Interviewer: The target is the outer membrane protein assembly factor BamE from Cytophagales, with this sequence: MSQKLYSILLILILFSCGKDLPKLEGMDLDKWKNDKNACLGDRKEMEAALQTEKTKLKGLSEMDIIKLLGKPDGNELSERNQKFYMYYINASPACSLADSSARKLILRFNAMGYAQLTSIE

The starting binder is a nanobody of 126 residues: QVQLQESGGGLVAAGGSLRLSCAASGNINGIKAMGWYRQAPGKERELVASIGFFNMTYYADSVKGRFTISRDNAKNTVYLAMASLKPEDTAVYYCAAARKALETFIYTDEDDFDYWGQGTQVTVSS

A model of the two together, with the target as the first chain:
């Protein structure tokens, strides 16, 4: 009897640790991922939705962020070992028609690898 | 460890333009930001503009809309394009570089810059 109870509890713990990725309303994530460095203009069209939905990214792991948004356009490690991901929103310096004022989604991860801060700069 | 060499200074009439360059050499891996400071005679050195990682920029209010900072990472060079120059822009301009990846992304504190150039004179005549 106690062994069945532990098995049921173990299954419930595993289900609660599953891939429960948030839905980002108003965003087409396939178009987002395909618009690397924001050169195609698709990310720019999603900026208003991203401004509303970026708080849903807090608490996600680096792997979950990559599943949702794809590989970052840039990453950096601070002197305090905090990792930053950057995604361009409009045409980056890497594009042939670069925008010198390219806006950026910046995520800061804590030491445990979870998104702690999200900002659009 | 890191050498910064400014160029492009000189004498220019008010309303004119200049483009300063600063080439970084030596052990340049790990430089996260570069910037321009200036010092006029009898005044303290002041921040003009900086550019950090992710191309995050800052401009002093006195130069916004007239000056543009940019960087060519392939050449390890930072530029300051100066337009609509005024006599009050007359100063020695210093290039500076920082290794710290600041959590604020914006480089405005002089103490965060580890390396300094020797300066280049900009003189704006009336």
């Amino acid at each position: 009897m106690s062994q069945k109870l532990y098995s049921i509890l173990l299954i419930l713990i595993l289900f609660s640790c599953g891939k429960d990725l948030p839905k980002l309303e108003g965003m087409d994530l396939d178009k987002w991922k395909n618009d690397k460095n924001a050169c195609l203009g698709d990310r720019k069209e999603m900026e208003a939705a991203l401004q509303t939905e970026k708080t849903k990214l807090k608490g996600l792991s680096e792997m979950d962020i990559i599943k949702l948004l794809g590989k970052p356009d840039g990453n950096e490690l601070s002197e305090r070992n905090q990792k930053f991901y950057m995604y361009y929103i409009n045409a980056s310096p890497a594009c042939s028609l670069a925008d010198s004022s390219a806006r950026k989604l910046i995520l800061r991860f804590n030491a445990m690898g979870y998104a702690q801060l999200t900002s659009i700069e | 460890q890191v050498q910064l060499q400014e160029s492009g200074g000189g004498l220019v009439a008010a309303g004119g333009s200049l483009r300063l360059s600063c080439a970084a050499s030596g052990n340049i891996n790990g430089i996260k930001a570069m910037g321009w400071y200036r010092q006029a005679p009898g005044k303290e050195r002041e921040l003009v503009a900086s550019i950090g990682f992710f191309n995050m920029t800052y401009y002093a209010d006195s130069v916004k809309g007239r000056f543009t900072i940019s960087r060519d990472n392939a050449k390890n060079t930072v530029y300051l394009a100066m337009a609509s120059l005024k006599p009050e822009d007359t100063a020695v301009y210093y290039c500076a570089a920082a290794r710290k990846a600041l959590e604020t992304f914006i480089y405005t504190d002089e103490d965060d810059f580890d390396y300094w150039g020797q300066g280049t004179q900009v003189t704006v005549s009336s």

Where do the two meet?

Designer: Mostly on the target's strands, around G74 to S78, F84 to M86, K104, I106 and E121. From the binder's CDR2, F54 lies across target G74 to E76, F84 to M86 and I106, while F53 meets E76 and M56 reaches K104, I106 and E121. K32 in CDR1 forms a salt bridge with target E76, and CDR3 touches target S78, E79, F84 and I106. Numbering is sequential along each chain, with no antibody scheme. The structures are computed, and every effect on binding is judged from a prediction model's rating of the interface, not measured.

Interviewer: What happens with F105D, in the binder's CDR3?

Designer: Predicted affinity decreases sharply. F105 rests against target F84 and I106, and with aspartate the binder can no longer be placed reliably. A short, charged side chain probably suits that hydrophobic patch poorly. The starting design remains the running best.

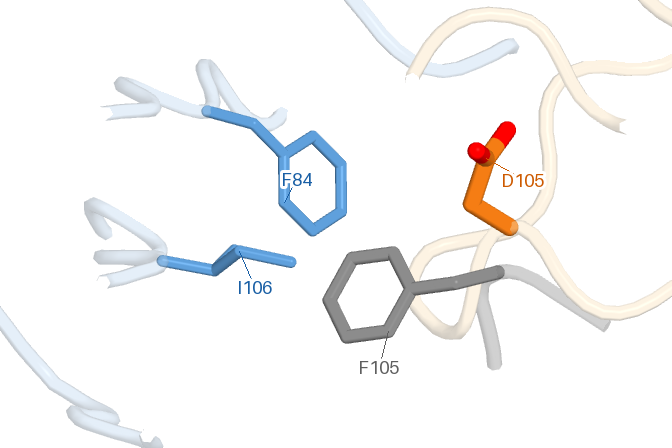
F105D is laid onto the earlier design's pose, with the old side chain gray, the new one orange, and target F84 and I106 blue. Here and below, any dashes link polar atoms that lie close in one sampled model; the discussion ignores those that don't recur across predictions.

Interviewer: And A101V, in the same loop?

Designer: It is predicted to strengthen binding. Alanine touches only target S78, whereas valine also reaches F84, so its extra methyl groups plausibly fill space beside the ring. Binder N55 also gains a hydrogen bond to target Y88. This candidate becomes the running best.

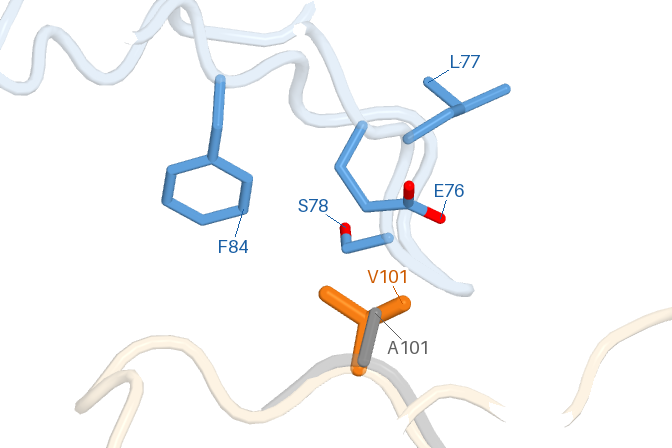
A101V is shown with target E76, L77, S78 and F84.

Interviewer: What does R99L do?

Designer: It ranks about the same and is not kept. Neither side chain at this CDR3 position holds a lasting contact with the target, which may be why losing the charge matters little. A new contact between binder N55 and target P93 brings no evident benefit.

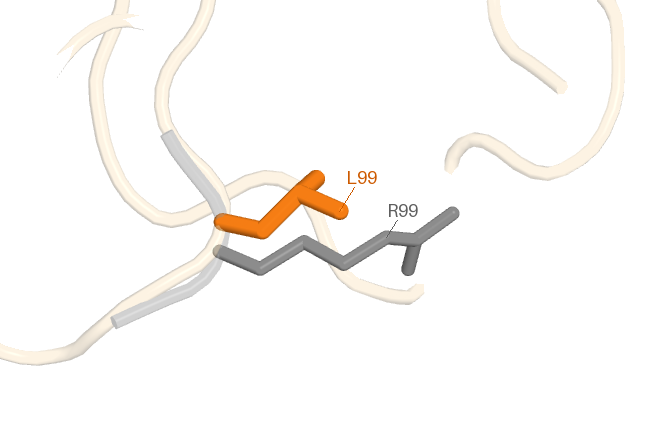
R99L is shown with no target residue near enough to draw.

Interviewer: How does F54M fare, in CDR2?

Designer: It ranks far worse and is dropped. The phenylalanine spans the target strands carrying E76, F84 and I106, and the methionine candidate has no dependable binding pose. Methionine is hydrophobic too, but a flexible chain presumably cannot stand in for a broad, flat ring.

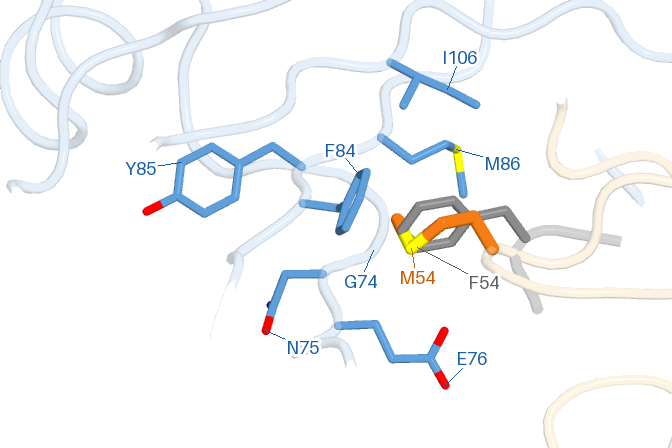
F54M is shown with target G74 to E76, F84 to M86 and I106.

Interviewer: What about F54Y?

Designer: This substitution is predicted to impair binding severely, so F54 stays. Tyrosine keeps the ring and adds a hydroxyl, yet the binder's placement becomes uncertain. My inference is that the spot around target G74 and M86 lacks either room or a hydrogen-bonding partner for that group.

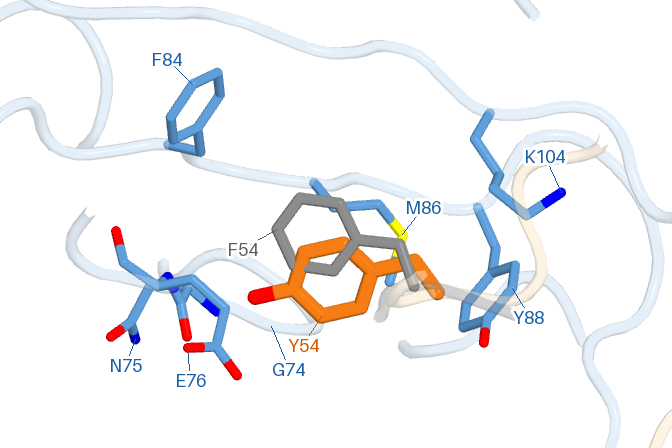
F54Y appears among target G74 to E76, F84, M86, Y88 and K104.

Interviewer: What comes of I106R, in the binder's CDR3?

Designer: Predicted affinity increases. The isoleucine has no stable partner, while the long, positive arginine forms a salt bridge with target E121, the likeliest source of the gain. Other contacts shift too. Binder F53 reaches target F84, and binder N55 loses its hydrogen bond to Y88. Binder E103 moves from target F84 to Q82 and trades a salt bridge with target R108 for a backbone hydrogen bond. The running best now carries V101 and R106.

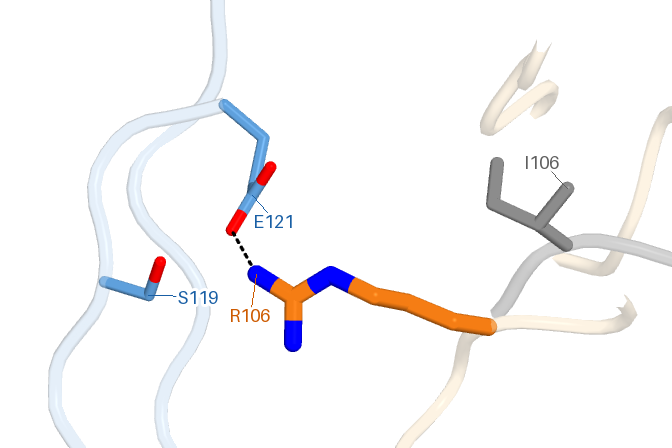
Binder I106R is shown with target S119 and E121.

Interviewer: And F105L?

Designer: The ranking is essentially unchanged, and F105 is retained. In the running best its ring touches target F84, I106, L117 and E121, while leucine keeps only F84 and I106. Taken with the aspartate result, this suggests that hydrophobic cover of those residues matters more here than an aromatic ring.

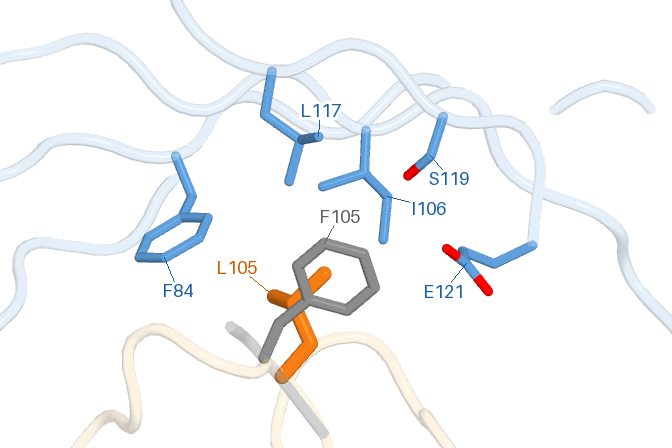
F105L is shown with target F84, I106, L117, S119 and E121.

Interviewer: How does N55D compare, in CDR2?

Designer: It is about level by the score and is not carried forward. Asparagine only grazes target S100 and K104, and aspartate just brushes Y88, P93 and K104. The position seems too loosely engaged for a negative charge to profit from the nearby lysine.

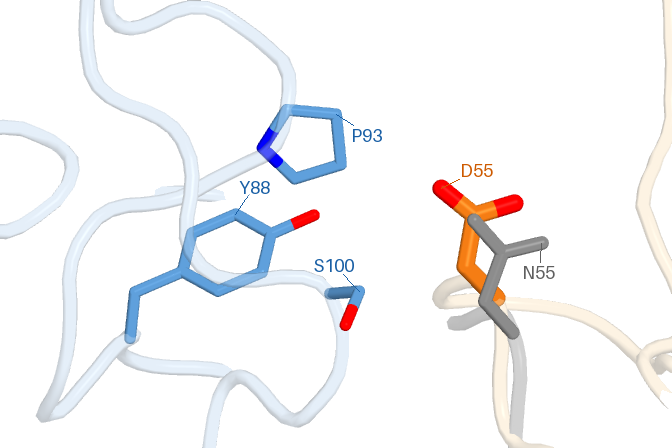
N55D appears with target Y88, P93 and S100.

Interviewer: What about its neighbour, with M56H?

Designer: That is predicted to weaken binding, so it is set aside. Methionine lies against target K104, I106 and E121. Histidine keeps K104 and I106 and hydrogen bonds to E121, but a polar ring may cover this surface less well. Elsewhere, binder F53 loses target F84, and binder E103 leaves Q82 and swaps its backbone hydrogen bond with R108 for a salt bridge, so the cause need not be purely local.

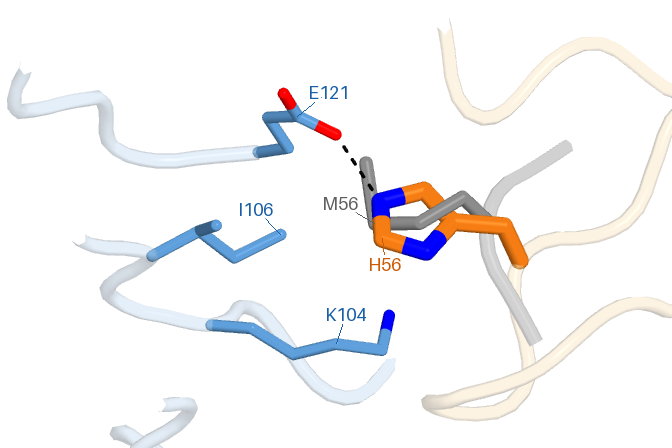
M56H is shown with target K104, I106 and E121.

Interviewer: What does F54S give?

Designer: A far inferior candidate by the score, which is discarded. No trustworthy pose emerges to show new contacts. Serine is small and polar, and would probably leave bare most of the target surface that phenylalanine covers.

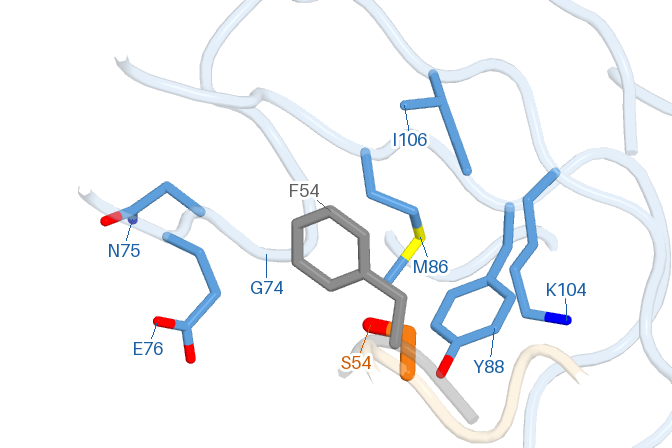
F54S is laid onto the earlier design's pose, beside target G74 to E76, M86, Y88, K104 and I106.

Interviewer: And F54V?

Designer: Predicted affinity decreases steeply, and the running best stands. The binder's position is again unresolved. Valine is nonpolar, but it is short and branches near the backbone, so it likely cannot span the strands as the ring does.

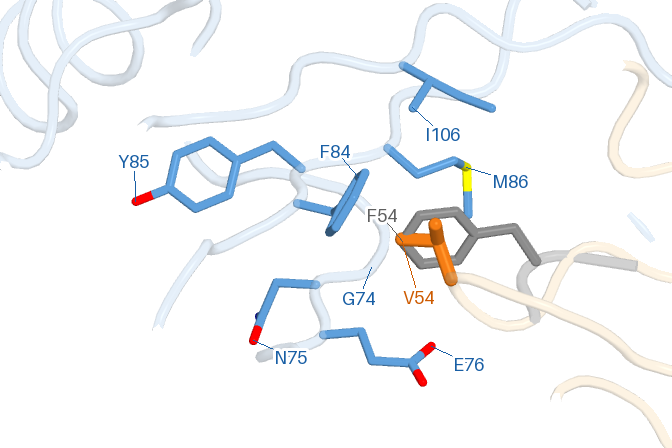
F54V is shown with target G74 to E76, F84 to M86 and I106.

Interviewer: How about F54L?

Designer: It also ranks far worse, with no reliable placement, and is not kept. Leucine can replace phenylalanine at binder position 105 but not here. Since methionine, tyrosine, serine and valine fare similarly, I infer that this spot needs both the shape and the nonpolar character of a plain phenyl ring.

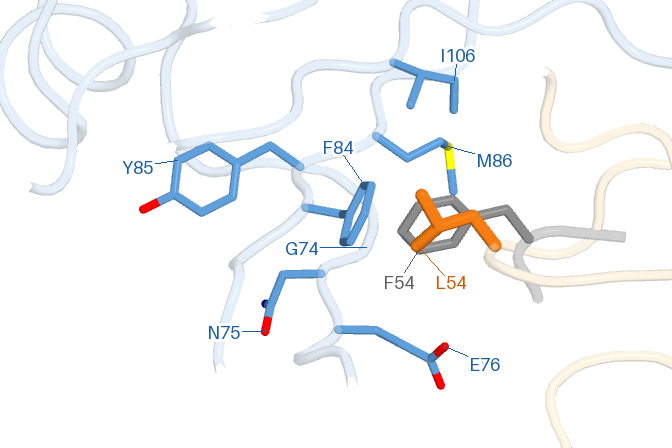
F54L appears against target G74 to E76, F84 to M86 and I106.

Interviewer: What happens with T104D, in CDR3?

Designer: Predicted binding hardly moves, so threonine stays. It only skims target R108, and aspartate makes no persistent contact despite the opposite charges. Binder E103 gains contacts with target S78 and F84, including a hydrogen bond to S78, while binder F53 loses F84 and binder V101 loses L77 and F84. These shifts may offset each other.

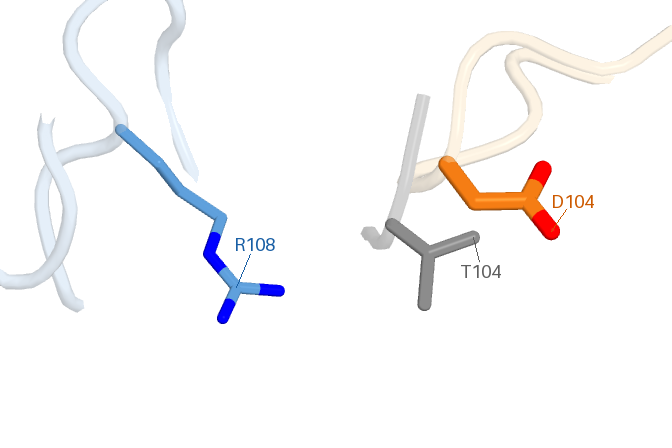
T104D is shown with target R108.

Interviewer: And V101A?

Designer: The reversion ranks worse, and valine is kept. In the running best V101 nestles against target E76, L77, S78 and F84, whereas alanine reaches only S78. Binder E103 also loses its packing against target Q82. Both directions of this substitution support the idea that the extra nonpolar bulk is useful.

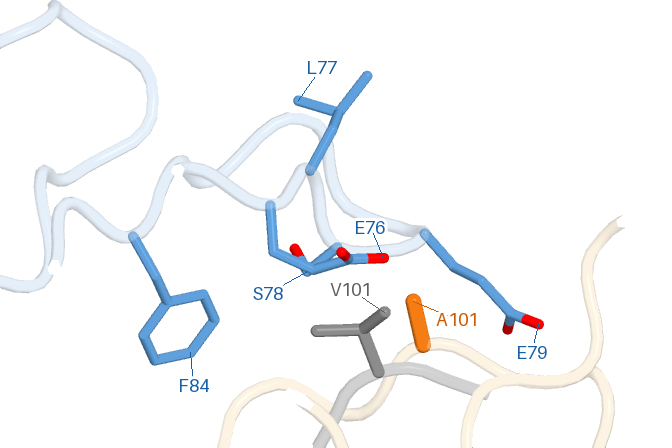
V101A is shown with target E76 to E79 and F84.

Interviewer: What does M56L do?

Designer: It is predicted to improve binding, and L56 joins V101 and R106 in the running best. Leucine keeps target I106 and E121 but gives up K104, so the contacts alone do not explain the gain. Possibly a less flexible hydrophobic side chain settles better against target I106.

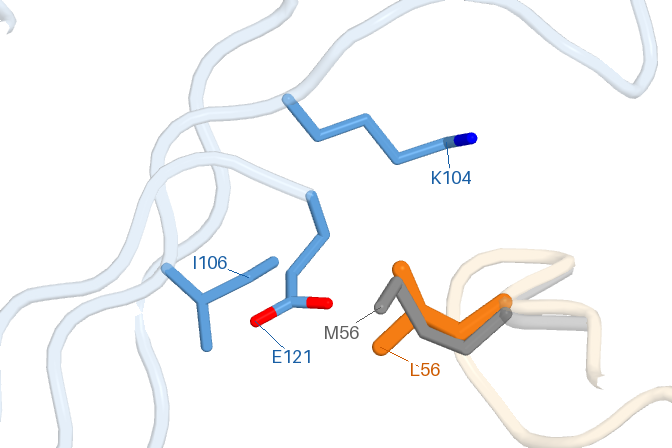
M56L appears with target K104, I106 and E121.

Interviewer: And L56D, at that same position?

Designer: It is predicted to weaken binding greatly, so leucine remains. Aspartate loses target I106 and E121 and makes only glancing contact with K104. It offers little nonpolar surface and may be repelled by E121. Binder K32 and E103 gain packing against target E76 and F84 respectively, but binder F53, F54 and V101 all shed contacts.

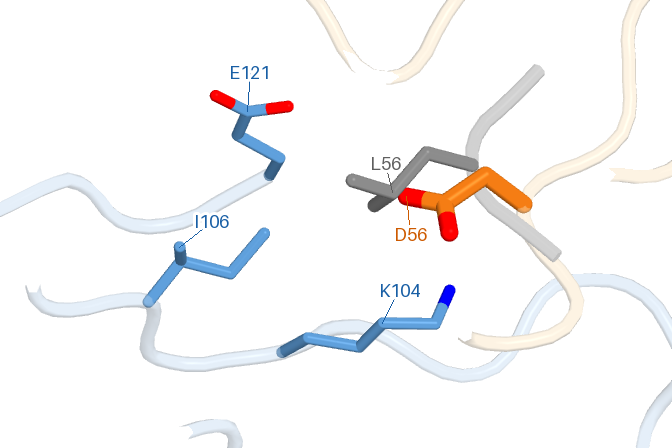
L56D is shown with target K104, I106 and E121.

Interviewer: How does F53L fare, in CDR2?

Designer: It is far inferior by the score and is dropped. Leucine touches target E76 and F84 just as phenylalanine does, so its own partners do not account for the fall. However, binder F54 loses target Y85, V101 loses L77, and E103 loses a hydrogen bond to Q82. The ring may help hold the surrounding loops in position.

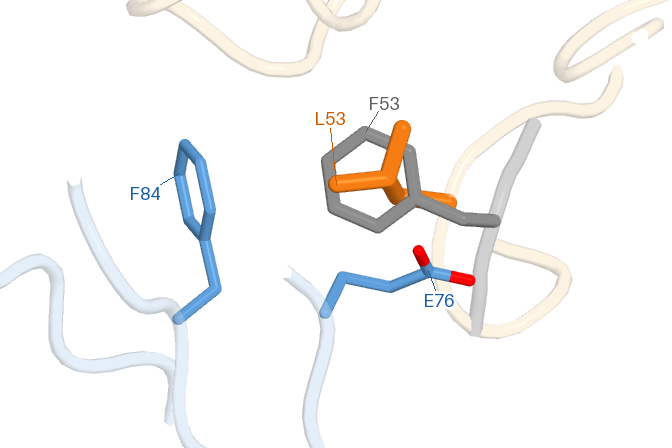
F53L is shown with target E76 and F84.

Interviewer: What about R106T?

Designer: Predicted affinity decreases, and arginine stays. Threonine is short and neutral, loses the salt bridge to target E121 and finds no regular partner. Isoleucine also ranks below arginine here, which points to the charge pair as the useful feature.

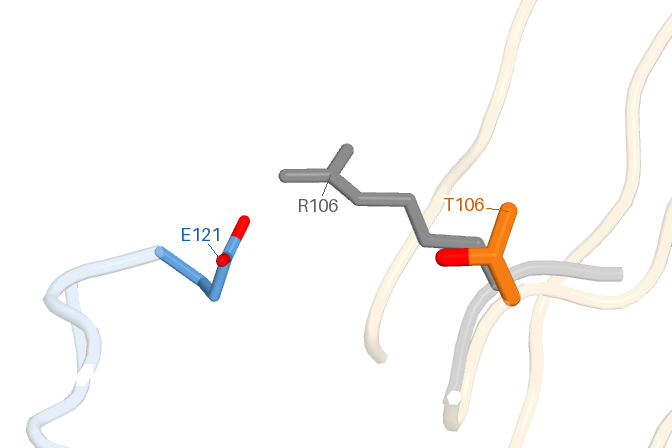
R106T is shown with target E121.

Interviewer: Which candidate is best overall?

Designer: The one carrying M56L, A101V and I106R. It ranks far better than the start, and its interface is predicted with confidence. Its sequence is: QVQLQESGGGLVAAGGSLRLSCAASGNINGIKAMGWYRQAPGKERELVASIGFFNLTYYADSVKGRFTISRDNAKNTVYLAMASLKPEDTAVYYCAAARKVLETFRYTDEDDFDYWGQGTQVTVSS

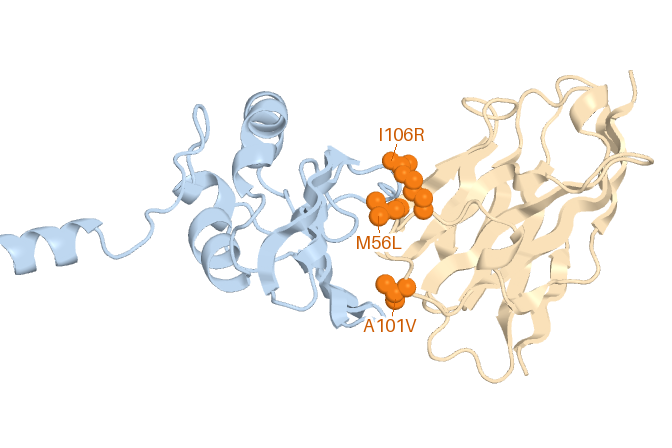
The whole final complex is shown with the target pale blue, the binder pale orange, and side chains that differ from the start as orange spheres.

Interviewer: So what does this target want from a binder?

Designer: The predictions favor close hydrophobic cover of the strands around target F84 and I106. On the binder, that means phenylalanine at 54 above all, phenylalanine over leucine at 53, leucine at 56, valine over alanine at 101, and either phenylalanine or leucine at 105. Beside that patch, they favor arginine at 106 to pair with target E121. Binder K32 and E103 form modelled salt bridges with target E76 and R80 respectively, though no substitution tests them. The changes at binder 55, 99 and 104 make little difference. The predictions argue against replacing F54, even with tyrosine, against histidine at 56, and against aspartate at 56 or 105, where the binder meets nonpolar surface.